# Varying a nanobody against an HTH iclR-type domain-containing protein

The target was an HTH iclR-type domain-containing protein from Streptosporangiaceae.

Target sequence: MAMSEERSPDVQALSDADTRVYEAVAGLAVDGRTATVEEVVQATALPEDAVRRSVATLAEAGWLEEDGGAYALGPHDWGVDR

Starting nanobody, numbered sequentially along the chain: QVQLQESGGGLVQPGGSLRLSCAASGFTFSDYEMNWVRQAPEKGLEWVSAIFDLSGIPYYKDSVKGRFTVSRDNAKNTLYLQMNSLKPEDAAQYYCAKLELFYSGPKYYRGQGTQVTVSS

Modelled complex:
């Protein structure tokens, strides 16, 4: 048994890098725009491969929504009311 | 424990203005993205606006851009929503929501809300 991996839910907080990527997309994706990886690289000063891994992770987790290789903020789940 | 208390709602005519406040406690307010969400009768929750933590960058639903202004005062642990040019479709219960940043996905904690009524 992998004791530290026994639980199903992932409650891990976002890394500093992933937080910076999320905030960059939020700022770039105003007025219905999407943010490209290149724009996020320039806004965060992170390496391109790190940004690509980050946006993929964030999109899978629901923080971002991908549209044709660009990204916007994903839909929000509104707390514990389901 | 996280506590959020909204206030400032009321009855206003179309075209009028209201300023909502949200008093926050039980967490380090400046570390978190804060949001306004709303719910009209017999409808689901609708996201309205967000303001990011350190950057202070505001973000709005398209239908409220240019009319609503979100702001925060981190020294007072307070979130604000200035609502101008109010329309009947803006009538709803407005909630302040704290966004938690987890790989499991976004999660919001909200207060009890404050009612905004727009009547002609």
């Amino acid at each position: 048994m992998a004791m530290s991996e026994e639980r199903s839910p992932d409650v891990q907080a976002l890394s500093d890098a992933d937080t910076r990527v999320y905030e960059a997309v939020a700022g770039l994706a105003v007025d219905g725009r999407t943010a490209t990886v290149e724009e996020v690289v320039q806004a965060t000063a992170l390496p391109e491969d790190a940004v690509r891994r980050s946006v993929a992770t964030l999109a899978e987790a629901g923080w971002l929504e991908e549209d044709g290789g660009a990204y916007a903020l994903g839909p929000h789940d509104w707390g514990v009311d389901r | 424990q996280v506590q959020l208390q909204e206030s400032g709602g009321g009855l206003v005519q179309p075209g009028g203005s209201l300023r909502l406040s949200c008093a926050a406690s039980g967490f380090t307010f400046s570390d978190y993205e804060m949001n306004w969400v709303r719910q009209a009768p017999e409808k689901g929750l609708e996201w309205v606006s967000a303001i990011f933590d350190l950057s202070g960058i505001p973000y709005y639903k398209d239908s409220v851009k240019g009319r609503f202004t979100v702001s925060r005062d981190n020294a007072k642990n307070t979130l604000y929503l200035q609502m101008n040019s109010l329309k009947p479709e803006d009538a709803a219960q407005y909630y302040c929501a704290k966004l938690e940043l987890f790989y499991s996905g976004p999660k919001y904690y909200r207060g009890q809300g404050t009612q905004v009524t727009v009547s002609s």

All structures and binding outcomes here were computed predictions, not laboratory measurements.

## Round 1: F52V/F102M/G105W

F52V/F102M/G105W was predicted to weaken binding relative to the start. Binder F52 in CDR2 had lain against target Y22, E23 and A26, while in CDR3, F102 had covered target V11 and Q12 and G105 had grazed target W63. The variant could not be placed reliably, so no single mutation could be blamed.

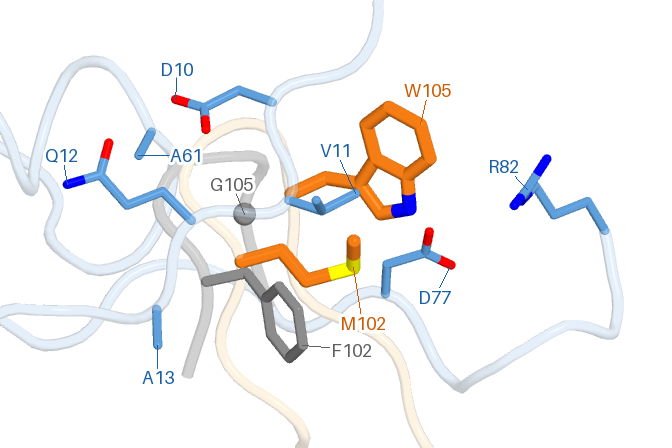
F102M and G105W on the earlier pose near target V11 and Q12, with old side chains gray, new ones orange and target residues blue. Throughout, dashed lines are the polar contacts of just the one model drawn; the discussion ignores those that don't recur across predictions.

## Round 2: D53P/F102T/S104E

D53P/F102T/S104E ranked higher and became the current lead. In CDR2, proline removed a negative charge beside target E23. In CDR3, T102 kept contact with target V11 and a backbone hydrogen bond to target W63, while E104 gave up serine's hydrogen bond to target D10. Relief of charge repulsion may have helped, but it was not isolated.

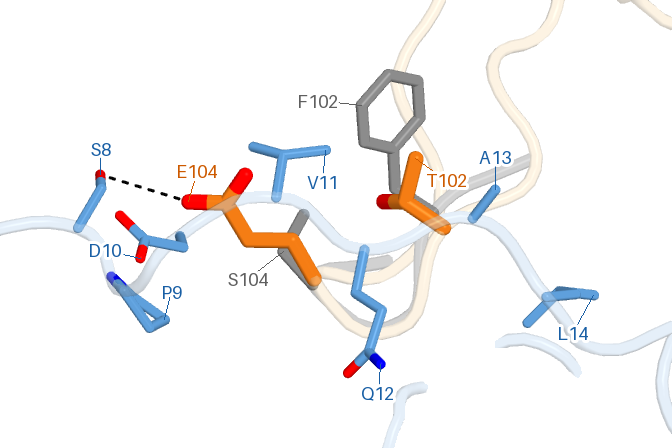
F102T and S104E beside target D10, V11 and Q12.

## Round 3: Y103S

Y103S brought a large predicted loss. This CDR3 tyrosine had nestled among target Q12, A13, L14 and T57, hydrogen bonding to target D18 and the backbones of Q12 and S15. The variant had no dependable placement, and serine was probably too short to fill that site.

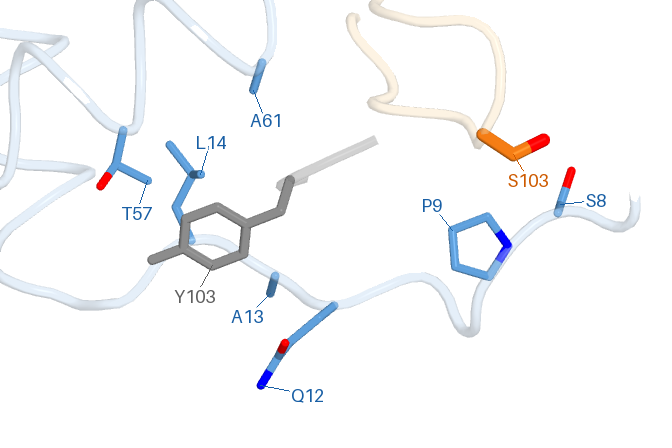
Y103S overlaid on the earlier pose, with target Q12, L14 and T57.

## Round 4: F52T/P53Q/P106A

F52T/P53Q/P106A ranked about level with the current lead and was not kept. In a shifted pose, binder T52 and the backbone of Q53 hydrogen bonded to target E23, and A106 in CDR3 still met target W63. New polar contacts may have offset the loss of the aromatic ring.

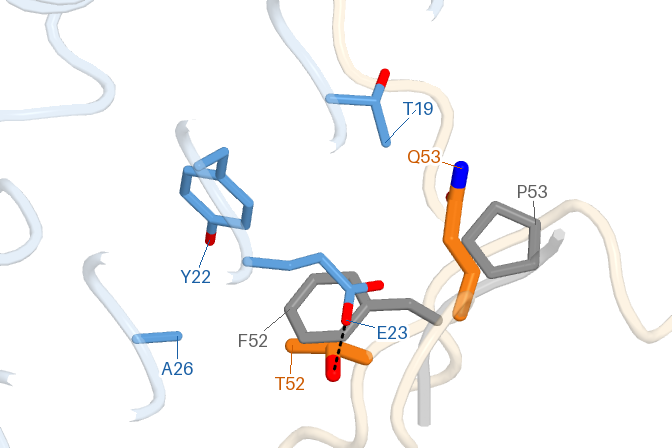
F52T and P53Q with target T19, Y22, E23 and A26.

## Round 5: Y108E

The Y108E variant was predicted to bind more weakly. Glutamate in this CDR3 position kept contact with target W78 and even added a hydrogen bond to it. An aromatic ring probably suited the tryptophan better than a charge did, especially near the acidic target D77.

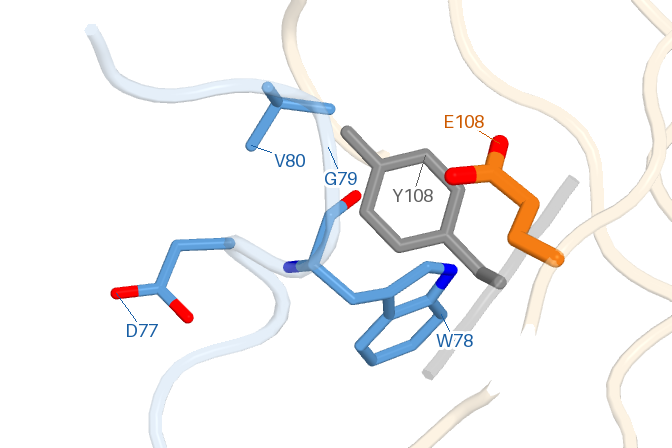
Y108E beside target D77 and W78.

## Round 6: Y59V

Y59V gave a large predicted gain and was carried forward. The CDR2 tyrosine had rested on target G27, which valine only skimmed. Elsewhere, binder E33 replaced F52 against target Y22, and binder L54 gained contact with target R20 and a backbone hydrogen bond to E23. The smaller side chain may have let the loops settle better along this target helix.

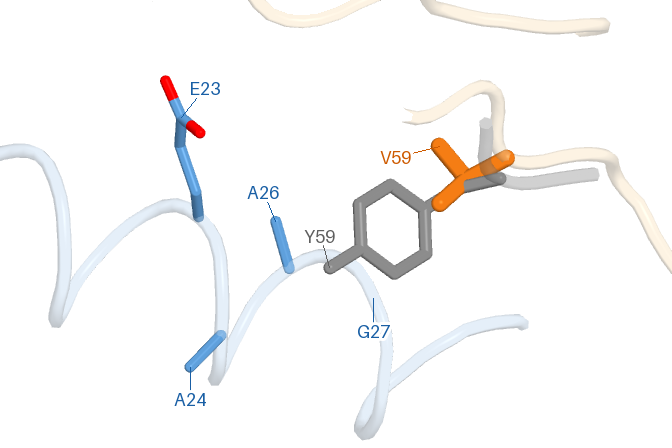
Y59V near target A26 and G27.

## Round 7: E33F/Y103L/Y108F

E33F/Y103L/Y108F ranked far below the current lead. Each mutation removed a hydrogen-bonding group: binder E33 in CDR1 had bonded to target Y22, Y103 to target S15 and D18, and Y108 to target H76. With no trustworthy model of the complex, their effects could not be separated.

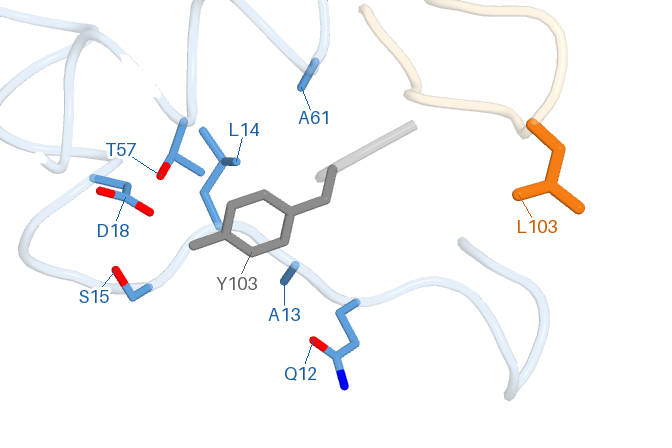
Y103L superimposed on the earlier pose, with target L14, S15 and D18.

## Round 8: Y103I

Y103I was predicted to weaken binding greatly. Isoleucine lost all of the tyrosine's contacts, making only a backbone hydrogen bond with target D10, and binder L101 lost its backbone pairing with target L14. A branched hydrophobic side chain apparently could not replace a flat ring with a polar tip.

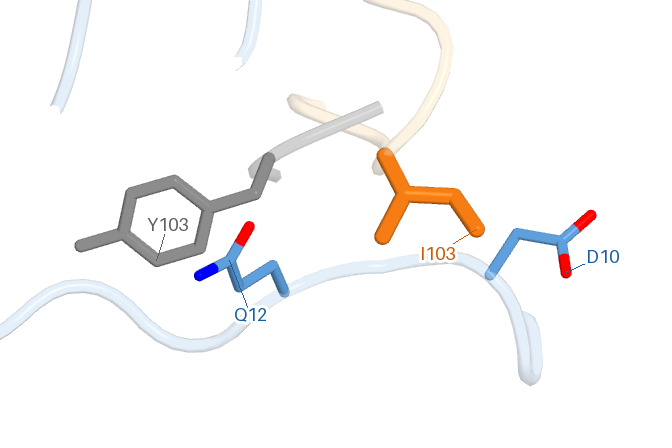
Y103I near target D10 and Q12, with the old binder laid onto the new pose.

## Round 9: E104Y

E104Y ranked far worse. The binder's glutamate had leaned on target V11, whereas tyrosine only brushed target P9, D10 and A61. Binder W47 also lost contact with target V30. The rigid ring may have fitted poorly beside V11, although these small changes hardly explained so large a loss.

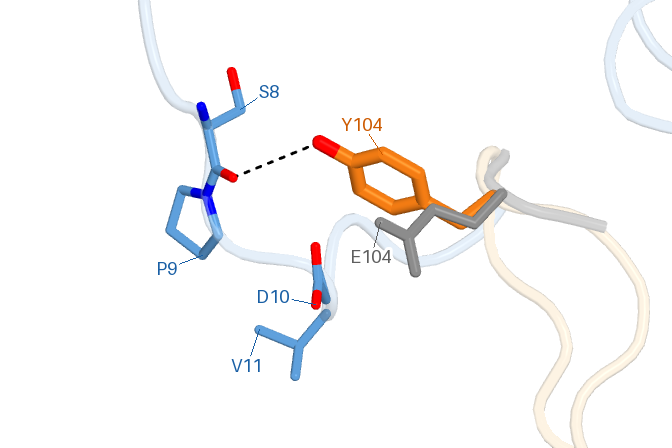
E104Y alongside target P9, D10 and V11.

## Round 10: S55T

S55T produced a large predicted loss. Threonine preserved this CDR2 residue's hydrogen bonds to target E23, but the pose moved, and binder E33 and L54 lost their packing against target Y22 and R20, respectively. The original arrangement may have lacked room for an extra methyl group.

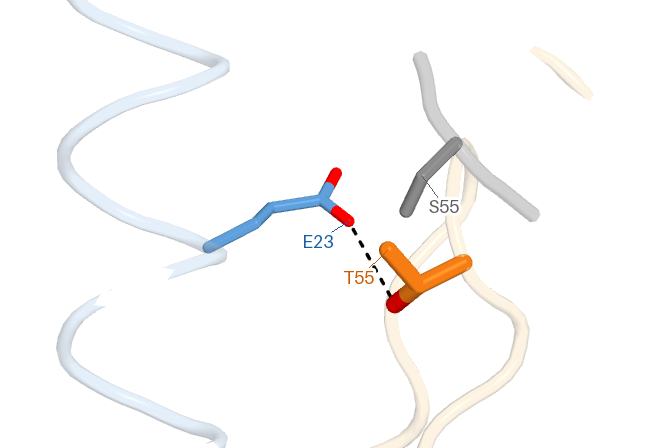
S55T next to target E23.

## Round 11: P53A

P53A was predicted to strengthen binding and joined the current lead. The binder's proline had scarcely reached target E23, whereas alanine made a backbone hydrogen bond to it. Binder F52 also gained contact with target G27. Proline has no backbone NH, so restoring that donor near a carboxylate plausibly explained the gain.

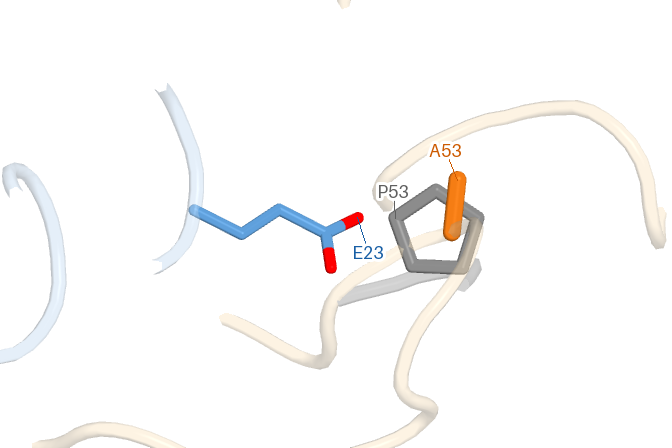
P53A beside target E23.

## Round 12: V59I/P106A/Y108F

V59I/P106A/Y108F ranked far lower than the current lead. Binder I59 reached target H76, A106 stayed on target W63, and F108 kept target W78 but lost D77. The pose shifted, parting binder E33 from target Y22 and binder L45 from target W78. Together, these modest-looking mutations seemed to disturb how the whole nanobody sat.

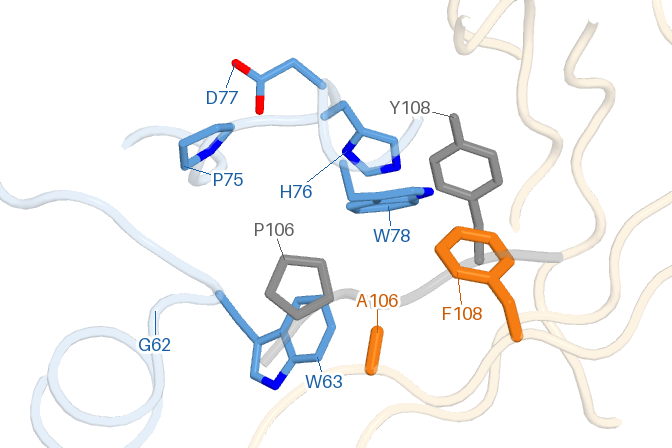
P106A and Y108F with target W63, D77 and W78.

## Round 13: E104R

E104R left predicted binding about unchanged and was not adopted. Arginine lay against target V11 just as glutamate had. Tolerance of this reversal suggested that the sign of the charge mattered little here.

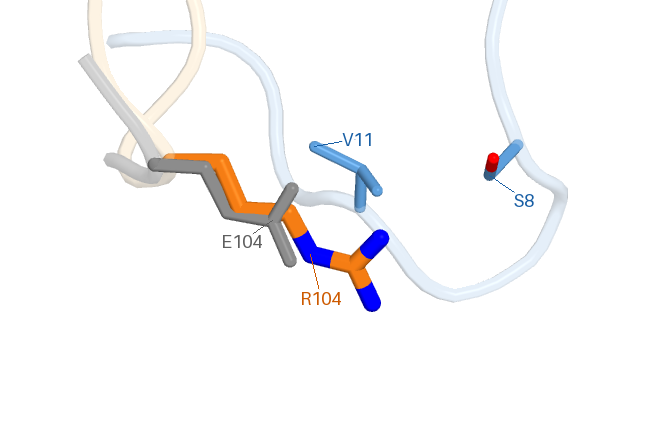
E104R near target S8 and V11.

## Round 14: L54D

The L54D variant was predicted to bind far more weakly. The CDR2 leucine had pressed against target T19 and R20, with its backbone bonded to target E23. Aspartate traded these contacts for a salt bridge with R20, in an altered pose that separated binder E33 from target Y22. The charge pair apparently could not repay the lost fit.

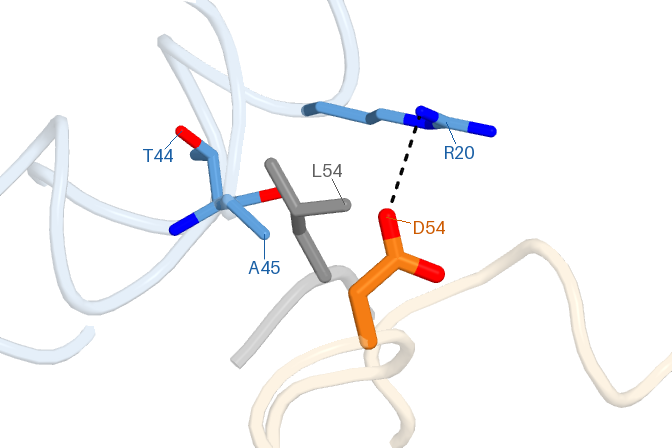
L54D with target R20, T44 and A45, the old binder overlaid on the new pose.

## Round 15: E104D

E104D ranked about the same, leaving the current lead in place. The shorter acid still touched target V11, so exact side-chain length also seemed unimportant at this position.

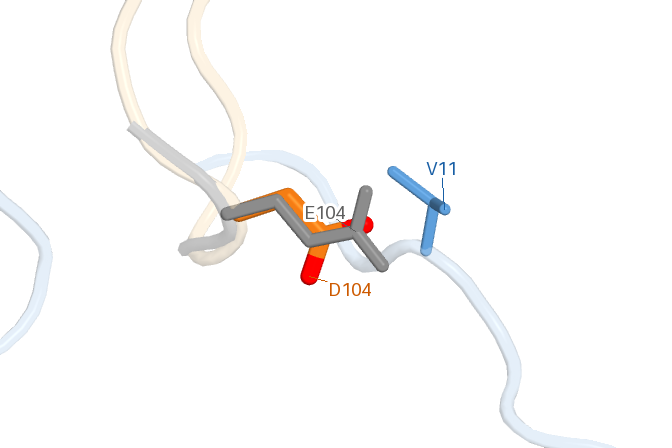
E104D beside target V11.

## Round 16: V59Y

V59Y, restoring the starting residue, led to a large predicted loss. Valine had sat lightly by target A26, G27 and V30, while tyrosine engaged target L73 and H76 in a shifted pose. Binder E33, L45 and F52 lost packing with target Y22, W78 and G27, respectively. As in round 6, bulk here seemed to cost contacts elsewhere.

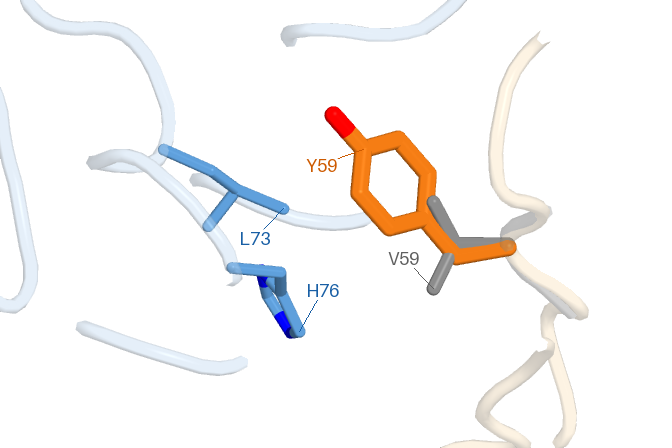
V59Y near target L73 and H76, with the old binder superimposed on the new pose.

## Round 17: E33M/V59Y/E100Q

E33M/V59Y/E100Q ranked far worse. The nanobody shifted: M33 left target Y22 for W78, Y59 met target V30, and Q100 in CDR3 hydrogen bonded to the backbone of target L14. Binder S55 lost its backbone bond to target E23. V59Y alone had caused a large predicted loss, so the roles of the other mutations remained unclear.

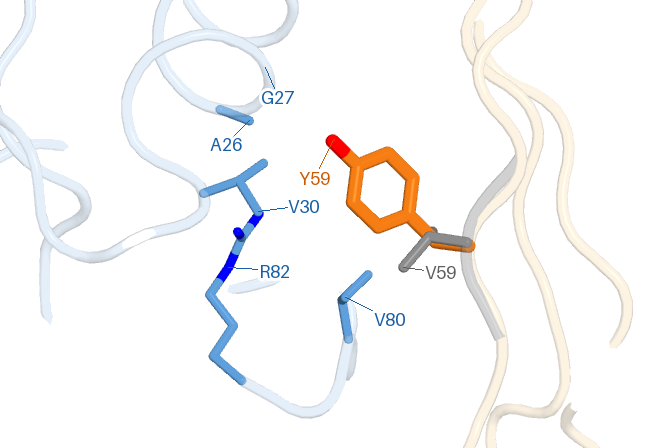
V59Y with target A26, G27 and V30, the old binder placed on the new pose.

## The final design and what the predictions favored

The best design came from round 11. It carried D53A/Y59V/F102T/S104E, ranked far higher than the start and had a confidently predicted interface.

Final sequence: QVQLQESGGGLVQPGGSLRLSCAASGFTFSDYEMNWVRQAPEKGLEWVSAIFALSGIPVYKDSVKGRFTVSRDNAKNTLYLQMNSLKPEDAAQYYCAKLELTYEGPKYYRGQGTQVTVSS

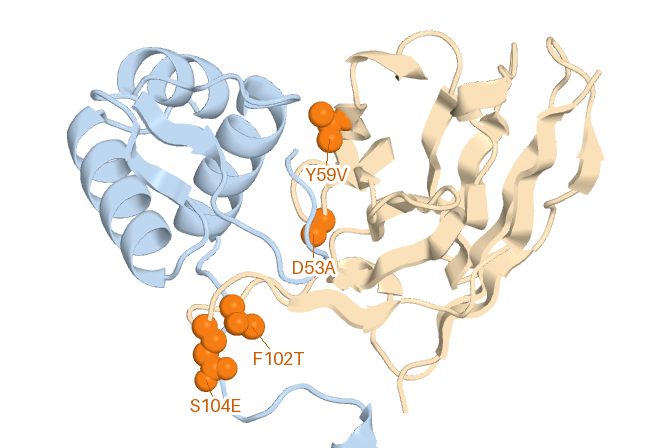
The final complex, with the target pale blue, the binder pale orange and side chains that differ from the start as orange spheres.

In CDR3, the predictions favored tyrosine at 103, combining ring packing with hydrogen bonds to target S15 and D18. Every variant that replaced it ranked far lower. Nearby, binder L101 paired with the backbone of target L14, and binder L99, L101 and P106 surrounded target W63. Position 104 accepted glutamate, aspartate or arginine against target V11, but not tyrosine. Target W78 was held by binder N35, the hydrophobic framework residues V37, L45 and W47, and Y108, where tyrosine outranked glutamate.

Along the target helix from T19 to G27, the favored binder had alanine at 53, leucine at 54 and serine at 55, all offering backbone hydrogen bonds to target E23, while binder E33 bonded to target Y22. A compact valine was preferred at 59. The predictions argued against proline at 53, aspartate at 54, threonine at 55 and tyrosine at 59. The last three each gained a local contact while shifting the wider interface.